# Fitting a minibinder to the helical face of methyltransferase H

A binder for this site has to cover greasy side chains while accommodating the charged ones beside them. The target, ribosomal RNA large subunit methyltransferase H from Bacteroidota, presents a mostly helical surface where leucine, isoleucine and aromatic rings lie among acidic and basic residues. Burying nonpolar surface is generally favorable, but a polar group stripped of water needs a new partner.

The target sequence, which may be one domain of the protein: MKIQIWTIGKEDEVYIKAGVEDFTKRISRYFGAEWIIIPPPKNSNKLPIAEAKKKEGEMISSMLKKDDYLVVLDEKGKTMTSQKLANFIQSRANESVKQLVFLIGGAYGIDGEVLRRANYCLSLSEFTFPHQLVRLILAEQIYRACTIIRKEKYHHD

The starting 74-residue minibinder: NYEEQWERMFEAAGDNSVARTVLRAFQIYFEKEAKKAKNEEELKRLFKKLKKYLLKFLSDSFPNKDEFKKFLIQ

The two are predicted to dock like this:
Amino acid sequence: MKIQIWTIGKEDEVYIKAGVEDFTKRISRYFGAEWIIIPPPKNSNKLPIAEAKKKEGEMISSMLKKDDYLVVLDEKGKTMTSQKLANFIQSRANESVKQLVFLIGGAYGIDGEVLRRANYCLSLSEFTFPHQLVRLILAEQIYRACTIIRKEKYHHD
Amino acid sequence: NYEEQWERMFEAAGDNSVARTVLRAFQIYFEKEAKKAKNEEELKRLFKKLKKYLLKFLSDSFPNKDEFKKFLIQ
Repeated sequence: MKIQIWTIGKEDEVYIKAGVEDFTKRISRYFGAEWIIIPPPKNSNKLPIAEAKKKEGEMISSMLKKDDYLVVLDEKGKTMTSQKLANFIQSRANESVKQLVFLIGGAYGIDGEVLRRANYCLSLSEFTFPHQLVRLILAEQIYRACTIIRKEKYHHD
Repeated sequence: NYEEQWERMFEAAGDNSVARTVLRAFQIYFEKEAKKAKNEEELKRLFKKLKKYLLKFLSDSFPNKDEFKKFLIQ
């Protein structure tokens, strides 16, 4: 199974990039892993918010494969403990999912069609985090889940 | 010495996973850039800039954020 982490937005800030690259490399010891920054659609900043969201959603839908398992990060999604996230990732691997995709949406949030296509809506916390910080937290949480799956020393209950 | 300052920051973060994750990312960045520094003055400027940037990431998730903020301002 490959783990894909997609972010719609600008490049990682230098401090965030350092951490995200490190965690992605660590995740790669357990699953194939790739961190992808997706630029917003051309001229989307000149559109009404609803149109910009729809264009972002169409772009994401065109990149998704039929059998991709899509987890959308959404503040209104469900939270998980680190152990629950580990079980979640392991279950997708046991189900022979080829590609598990975690999507961090753009500035306007996630388009309704993408939300309907999503297999799960995940919230990292009840608190709102800056977009750059969400990237880092997600990468660390996925790595932490990997260490729990393999019963390695990183996570403490 | 920088290791002691990192230890103090991680102690201030306690068991808060978000705070520790942020500190780890900044520590990785500092260690990477420290290898490029030509002298101690460049290292001091880098570390001071890093502490200023950490203030931007202060949130309710940091335990003792007021004490941590005082440390970062020094």

Nothing here is measured experimentally; all structures and binding effects are computational predictions. Each mutant is made from the working design, the best one so far, and compared with it. Swaps always refer to the binder, which meets the target through its helices 2 and 3.

## The middle of binder helix 2

If R24Y is engineered into the binder, the target is predicted to find it a tighter partner. Binder Arg24 rests on target Phe23 and hydrogen-bonds to target Tyr154. The tyrosine keeps Phe23, trades that bond for bonds to target Asp22 and Arg26, and also lies against Asp22, which binder Ile28 stops touching. A flat ring plausibly suits this patch better than a flexible, charged chain. The swap enters the working design.

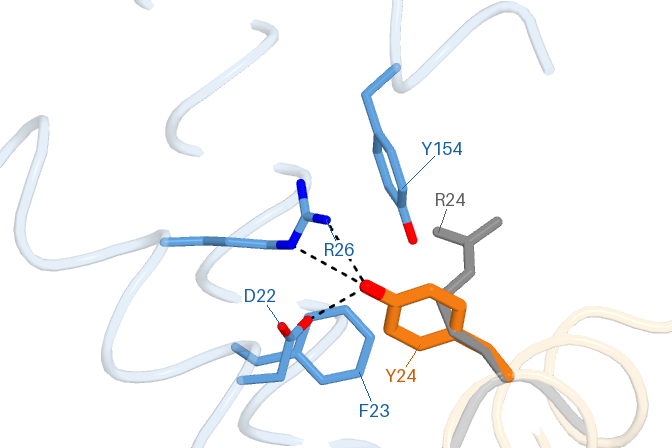
R24Y beside target Asp22, Phe23, Arg26 and Tyr154, with the old side chain gray, the new one orange and target residues blue. Here and below, any dashes link polar atoms that lie close in one sampled model; some don't hold up in repeat predictions, and the text doesn't count them.

For the I28F mutant, we'd expect binding to be much weaker than the working design's. Binder Ile28 sits against target Ala18, but with phenylalanine there the complex cannot be modelled reliably. The ring may be too bulky for a spot so close to the target helix. Ile28 stays.

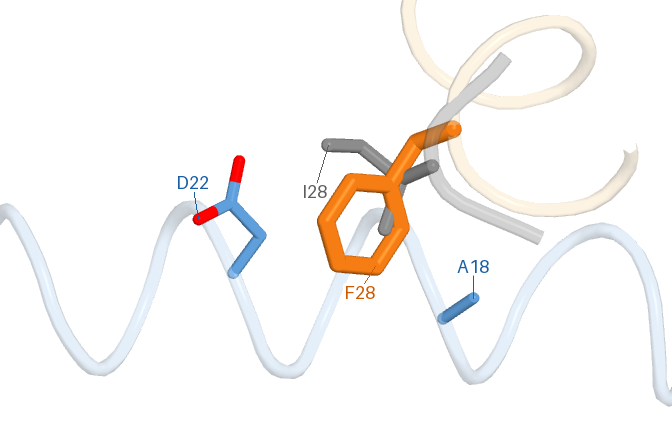
I28F near target Ala18 and Asp22.

Versus the working design, A25M/Y29R/F57L/S61Q is probably a far weaker binder. In the working design, binder Ala25 meets target Leu136, and binder Tyr29 covers target Val14, Tyr15 and Ala18. Binder Phe57 lies on target Tyr15, Ile16 and Leu133, while binder Ser61 grazes target Pro130 and Leu133. The mutant has no dependable placement. Crowding at position 25 or the loss of either ring could be responsible, and all four swaps are dropped.

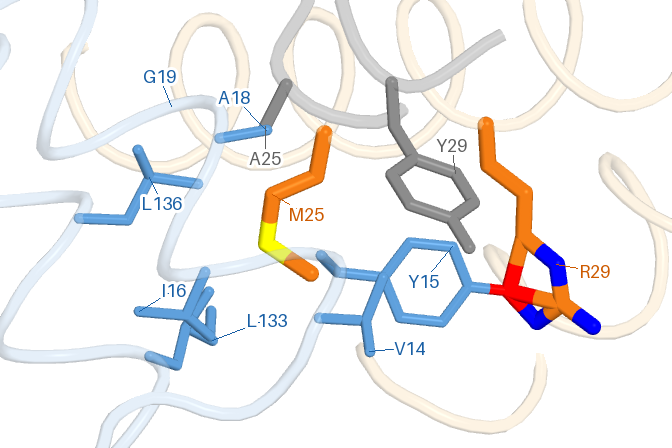
A25M and Y29R among target Val14, Tyr15, Ile16, Ala18, Gly19, Leu133 and Leu136.

Introducing A25S increases the binder's predicted affinity. Like the alanine, binder Ser25 touches target Leu136, but it adds hydrogen bonds to the target backbone at Tyr15, Ile16 and Gly19. Binder Ile28 regains target Asp22, and binder Leu50 settles on target Tyr15. Serine seems small enough to fit while offering a partner to nearby main-chain polar groups. It is carried forward.

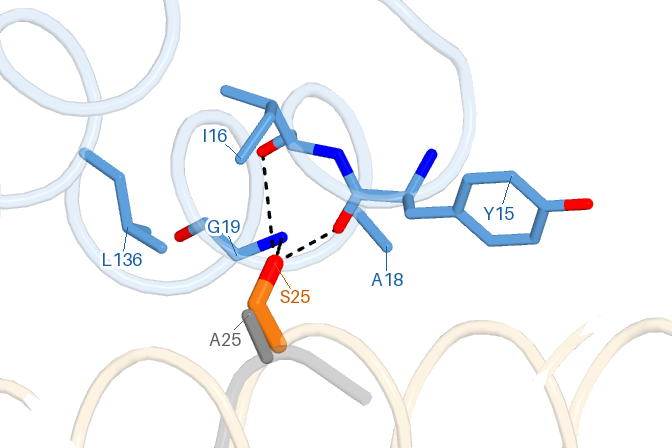
A25S with target Tyr15, Ile16, Ala18, Gly19 and Leu136.

## The start of helix 2 and the face shared with helix 3

The computed change in binding for N16F/V18E/I28T/L50A is an increase. Binder position 16 has no persistent target contact before or after. Binder Glu18 lies on target Phe129 and Ile137 as the valine did, presumably using its nonpolar stem. Binder Thr28 keeps target Ala18 but releases Asp22, and binder Ala50 still reaches target Tyr15. Elsewhere, binder Thr21 gains target Ile137 and binder Phe62 gains target Leu133. The binder may be seating differently, but no single swap can take the credit. All four are kept.

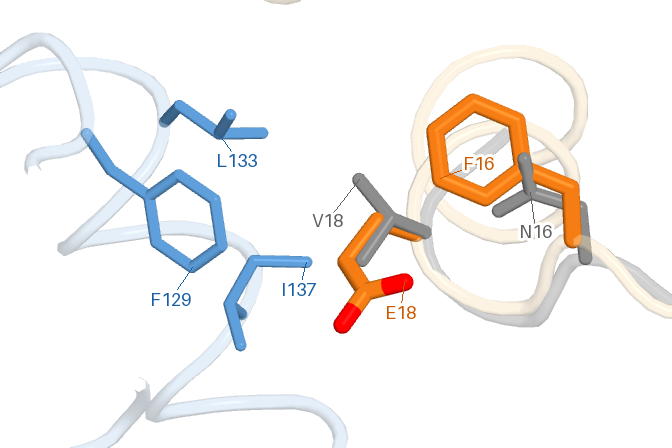
V18E and N16F near target Phe129, Leu133 and Ile137.

With S25G/Y53T/F62L built in, the target should find the binder a much looser partner, by prediction. Binder Gly25 loses the serine's backbone hydrogen bonds and only brushes target Tyr15, Gly19 and Leu136. Binder Thr53 still touches target Tyr15, but binder Leu62 gives up the phenylalanine's hold on target Phe129 and Leu133.

Other contacts shift too. Binder Phe16, Glu18 and Val22 pick up target Phe127, Ser125 and Leu133, respectively, while binder Thr21, Tyr24 and Phe57 lose packing on target Phe23, Asp22 and Ile16. The missing serine hydroxyl is a reasonable suspect, though it is not isolated here. The mutant is set aside.

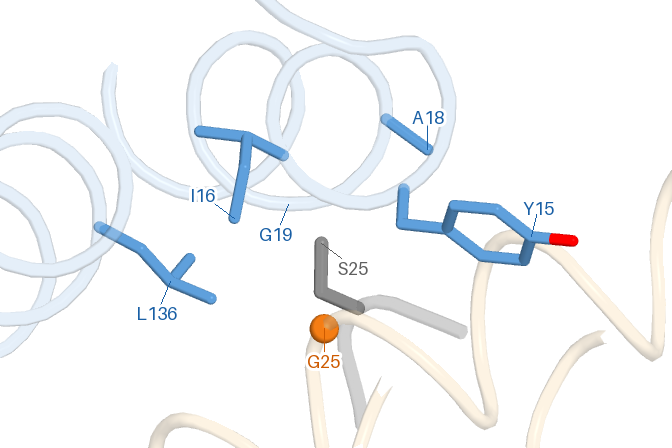
S25G with target Tyr15, Ile16, Ala18, Gly19 and Leu136.

For E18L/F26V/K49D/Y53L, we'd expect far weaker binding than the working design's. Binder Leu18 keeps target Phe129 and Ile137, and binder Val26 and Leu53 both still touch target Tyr15. Binder Asp49 loses the lysine's faint contact with that ring. Binder Thr21 also leaves target Ile137, and target Ile16 loses both its bond to binder Ser25 and its contact with binder Phe57. Removing two aromatics around target Tyr15 may loosen the fit even though their replacements reach it. None of these swaps is kept.

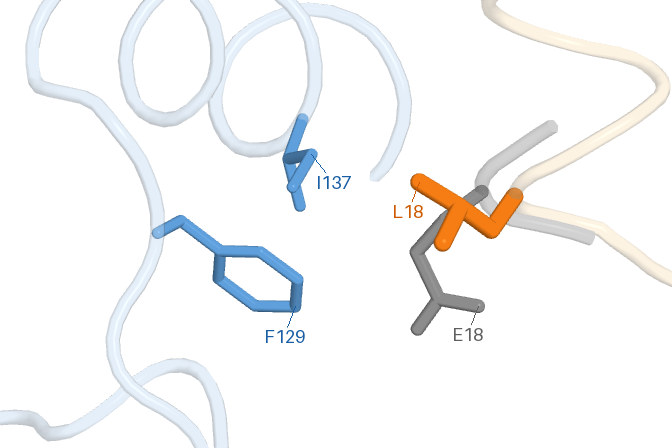
E18L beside target Phe129 and Ile137.

Against the working design, the S17Q mutant is probably much the weaker binder. Binder Ser17 has no lasting contact with the target, yet the glutamine mutant yields no trustworthy complex. The contacts do not explain this, and Ser17 remains.

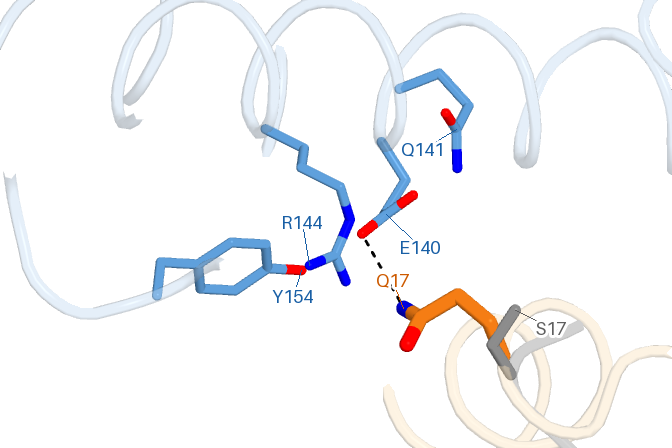
S17Q near target Glu140, Gln141, Arg144 and Tyr154.

Introducing E18D/Y53F/F57Q sharply lowers predicted affinity. Beforehand, binder Glu18 rests on target Phe129 and Ile137, binder Tyr53 on target Tyr15, and binder Phe57 on target Ile16, Gln132 and Leu133. Afterward, the binder's position is uncertain. Aspartate shortens the nonpolar stem at 18, and glutamine puts an amide on a largely greasy patch; either could matter. The working design is unchanged.

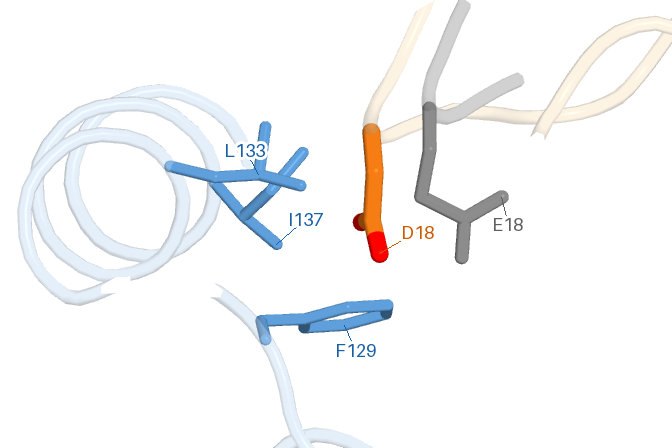
E18D, with the mutant laid onto the earlier design's pose, near target Phe129, Leu133 and Ile137.

For R20A/V22P/F57D, the computed effect on binding is a large decrease. Binder Arg20 only skims target His156, and binder Val22 skims target Leu133 and Leu136, whereas binder Phe57 makes firm contact. No convincing complex emerges for the mutant. Proline within helix 2 could disrupt its backbone hydrogen bonding, and aspartate at 57 would bring charge against target Ile16 and Leu133. These swaps are discarded.

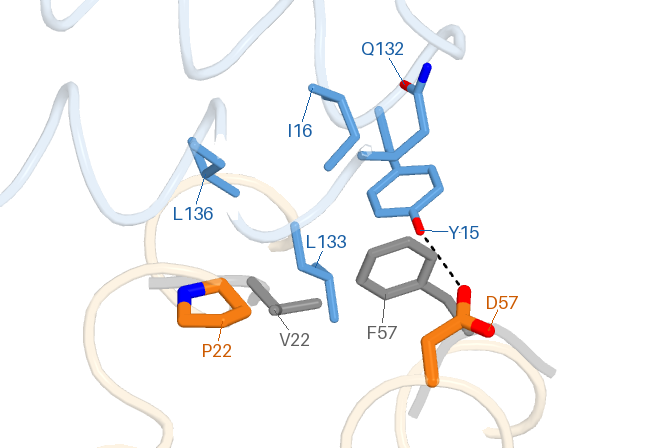
F57D and V22P with target Tyr15, Ile16, Gln132, Leu133 and Leu136.

## Along binder helix 3

If Y53R/S61L/F62I goes into the binder, the target is expected to find it a tighter partner. Binder Arg53 keeps the tyrosine's contact with target Tyr15 and adds a salt bridge to target Glu13. Binder Leu61 lies on target Phe129, whereas the serine touched target Pro130. Binder Ile62 lets go of target Phe129 and Leu133, and binder Thr21 loses target Ile137. The charge pair and the leucine's nonpolar contact could each help offset those losses. All three swaps join the working design.

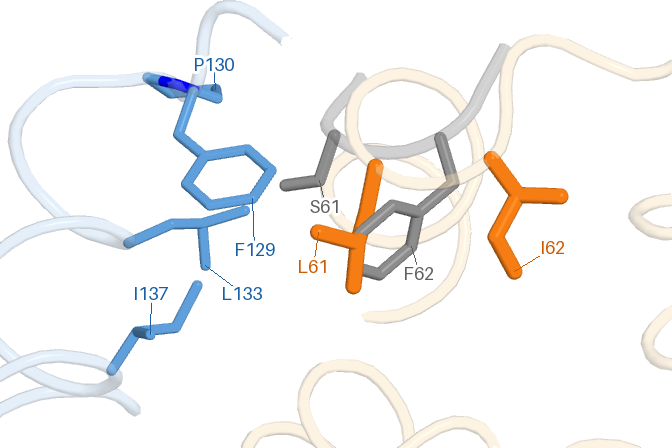
S61L and F62I near target Phe129, Pro130, Leu133 and Ile137.

For the F57T mutant, we'd expect weaker binding than the working design's. Binder Phe57 now spans target Glu13, Ile16, Gln132 and Leu133, and threonine retains only Leu133. This lone swap suggests that the large ring earns its place by reaching two separate stretches of the target chain. Phe57 stays.

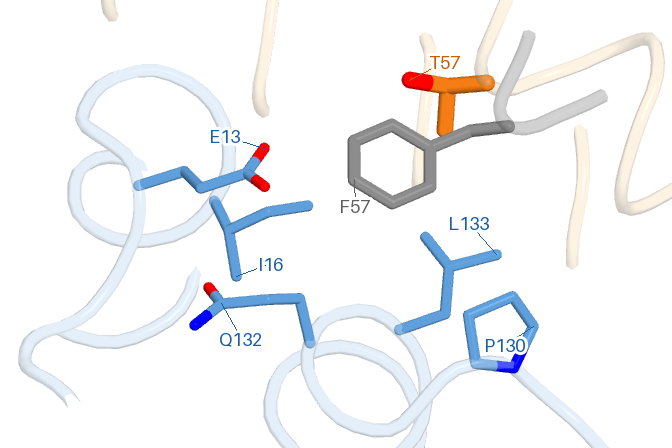
F57T among target Glu13, Ile16, Pro130, Gln132 and Leu133.

Versus the working design, R53A is probably the weaker binder. Binder Ala53 still touches target Tyr15, but the salt bridge to target Glu13 is gone. Arginine appears useful because its long chain can lie along the ring while its tip meets the carboxylate. Arg53 is retained.

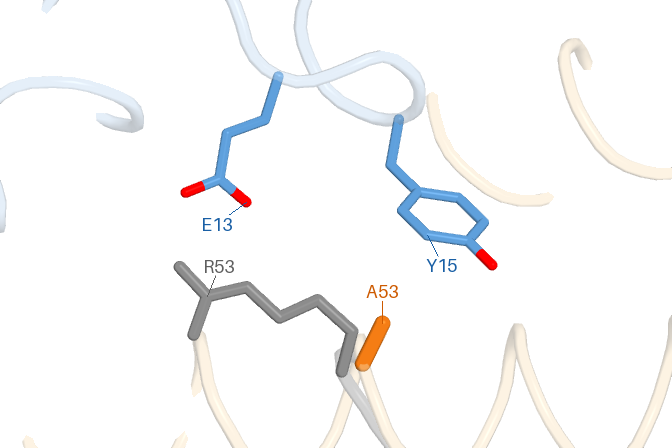
R53A beside target Glu13 and Tyr15.

## The rim of the interface and the patch it surrounds

Introducing S17Q into the present working design leaves predicted affinity about unchanged. Binder Ser17 now grazes target Glu140, Gln141 and Arg144, and the glutamine reaches Arg144 to pack and hydrogen-bond. An exposed bond may gain little over bonding to water. The same swap fared far worse earlier, so its effect seems to depend on the rest of the binder. It is not adopted.

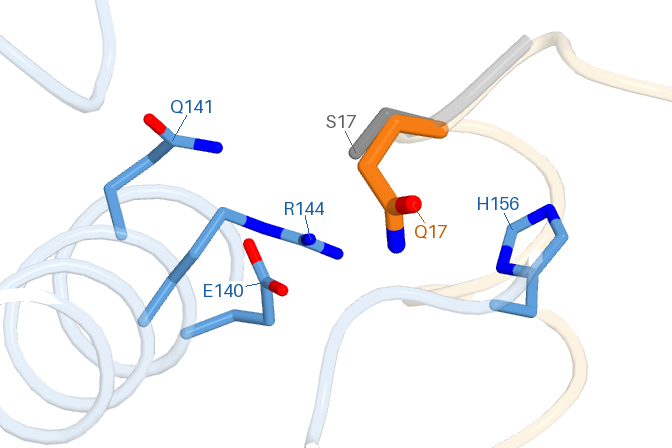
S17Q near target Glu140, Gln141, Arg144 and His156.

The computed change in binding for E18P is essentially none. Binder Glu18 rests on target Ile137, which proline only brushes. That contact seems to contribute little in this design, and proline is generally easier to accommodate in a helix's first turn than farther along. Glu18 stays.

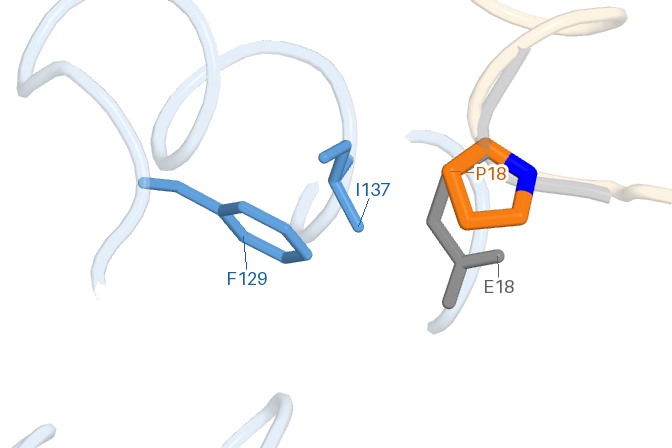
E18P beside target Phe129 and Ile137.

With Y24F engineered in, the target is predicted to find the binder about as good a partner. Binder Phe24 keeps the packing on target Asp22 and Phe23 but loses the hydrogen bonds to target Asp22 and Arg26. The earlier gain from tyrosine therefore probably owes more to its ring than to its hydroxyl. The working design keeps Tyr24.

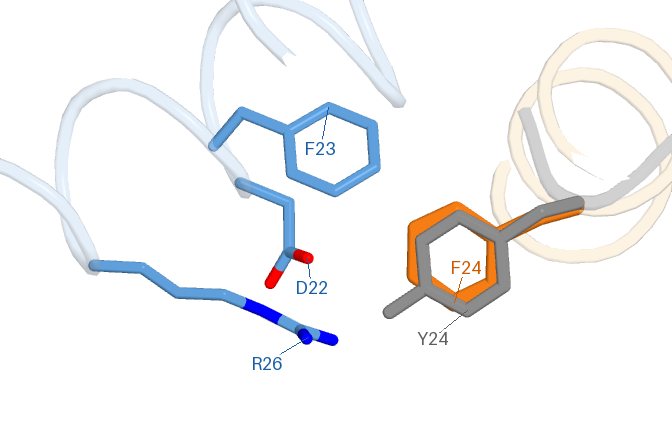
Y24F with target Asp22, Phe23 and Arg26.

For R53T/F57T/S59G, we'd expect binding to fall below the working design's. Binder Thr53 touches target Tyr15 without bridging to Glu13, and binder Thr57 reaches only target Leu133. Binder position 59 stays clear of the target as either residue. The result agrees with the single swaps at 53 and 57, and the mutant is dropped.

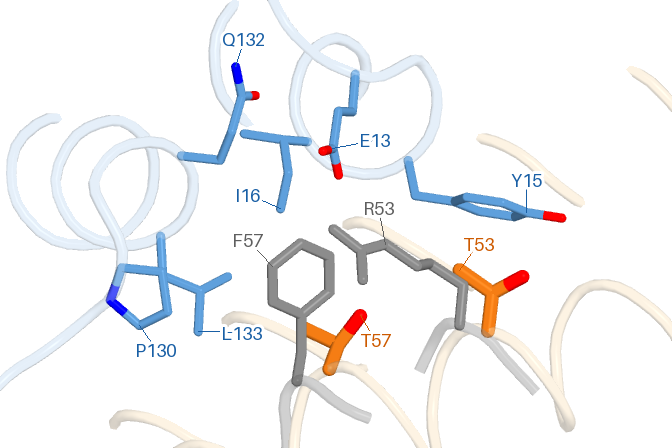
F57T and R53T among target Glu13, Tyr15, Ile16, Pro130, Gln132 and Leu133.

Compared with the working design, Y24E/Y29F/F57E is probably a far weaker binder. It replaces binder Tyr24 on target Asp22 and Phe23, binder Tyr29 on target Val14 and Tyr15, and the broadly packed binder Phe57. The mutant cannot be placed with confidence. Besides removing two rings, it would put carboxylates near target Asp22 and Glu13, where repulsion is plausible. It is not carried forward.

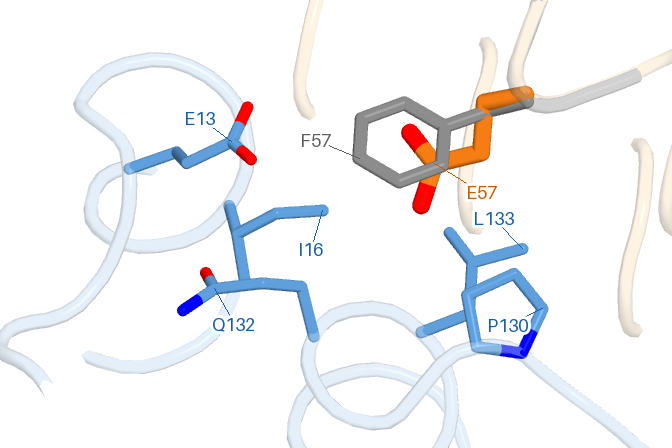
F57E, with the mutant laid onto the earlier design's pose, near target Glu13, Ile16, Pro130, Gln132 and Leu133.

## What this target wants

The best design overall carries N16F/V18E/R24Y/A25S/I28T/L50A/Y53R/S61L/F62I. It is predicted to bind far better than the starting design, with a confidently modelled interface.

Its sequence: NYEEQWERMFEAAGDFSEARTVLYSFQTYFEKEAKKAKNEEELKRLFKKAKKRLLKFLSDLIPNKDEFKKFLIQ

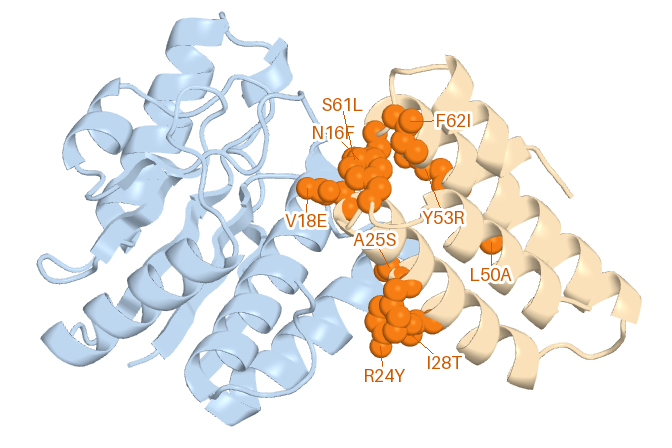
The final complex, with the target pale blue, the binder pale orange and side chains that differ from the start as orange spheres.

On binder helix 2, the predictions favor an aromatic ring at 24 against target Asp22 and Phe23, and a serine at 25 that bonds to the target backbone. On helix 3, they favor arginine at 53 to pair with target Glu13, and phenylalanine at 57 to span target Ile16 and Leu133.

Other modelled contacts are not tested singly. Binder Phe26, Tyr29 and Ala50 gather around target Tyr15, and binder Thr21 meets target Phe23, Leu136 and Glu140. Binder Thr28 sits on target Ala18, while binder Asp60 and Leu61 cover target Pro130 and Phe129.

The predictions argue against a bulky ring at binder position 28 and against shortening the side chains at 53 or 57. Acids at 24 or 57, glycine or methionine at 25, and proline at 22 also look risky, though each appears only alongside other swaps. Binder positions 17 and 18 tolerate the single swaps tried in the final design, but offer no predicted gain.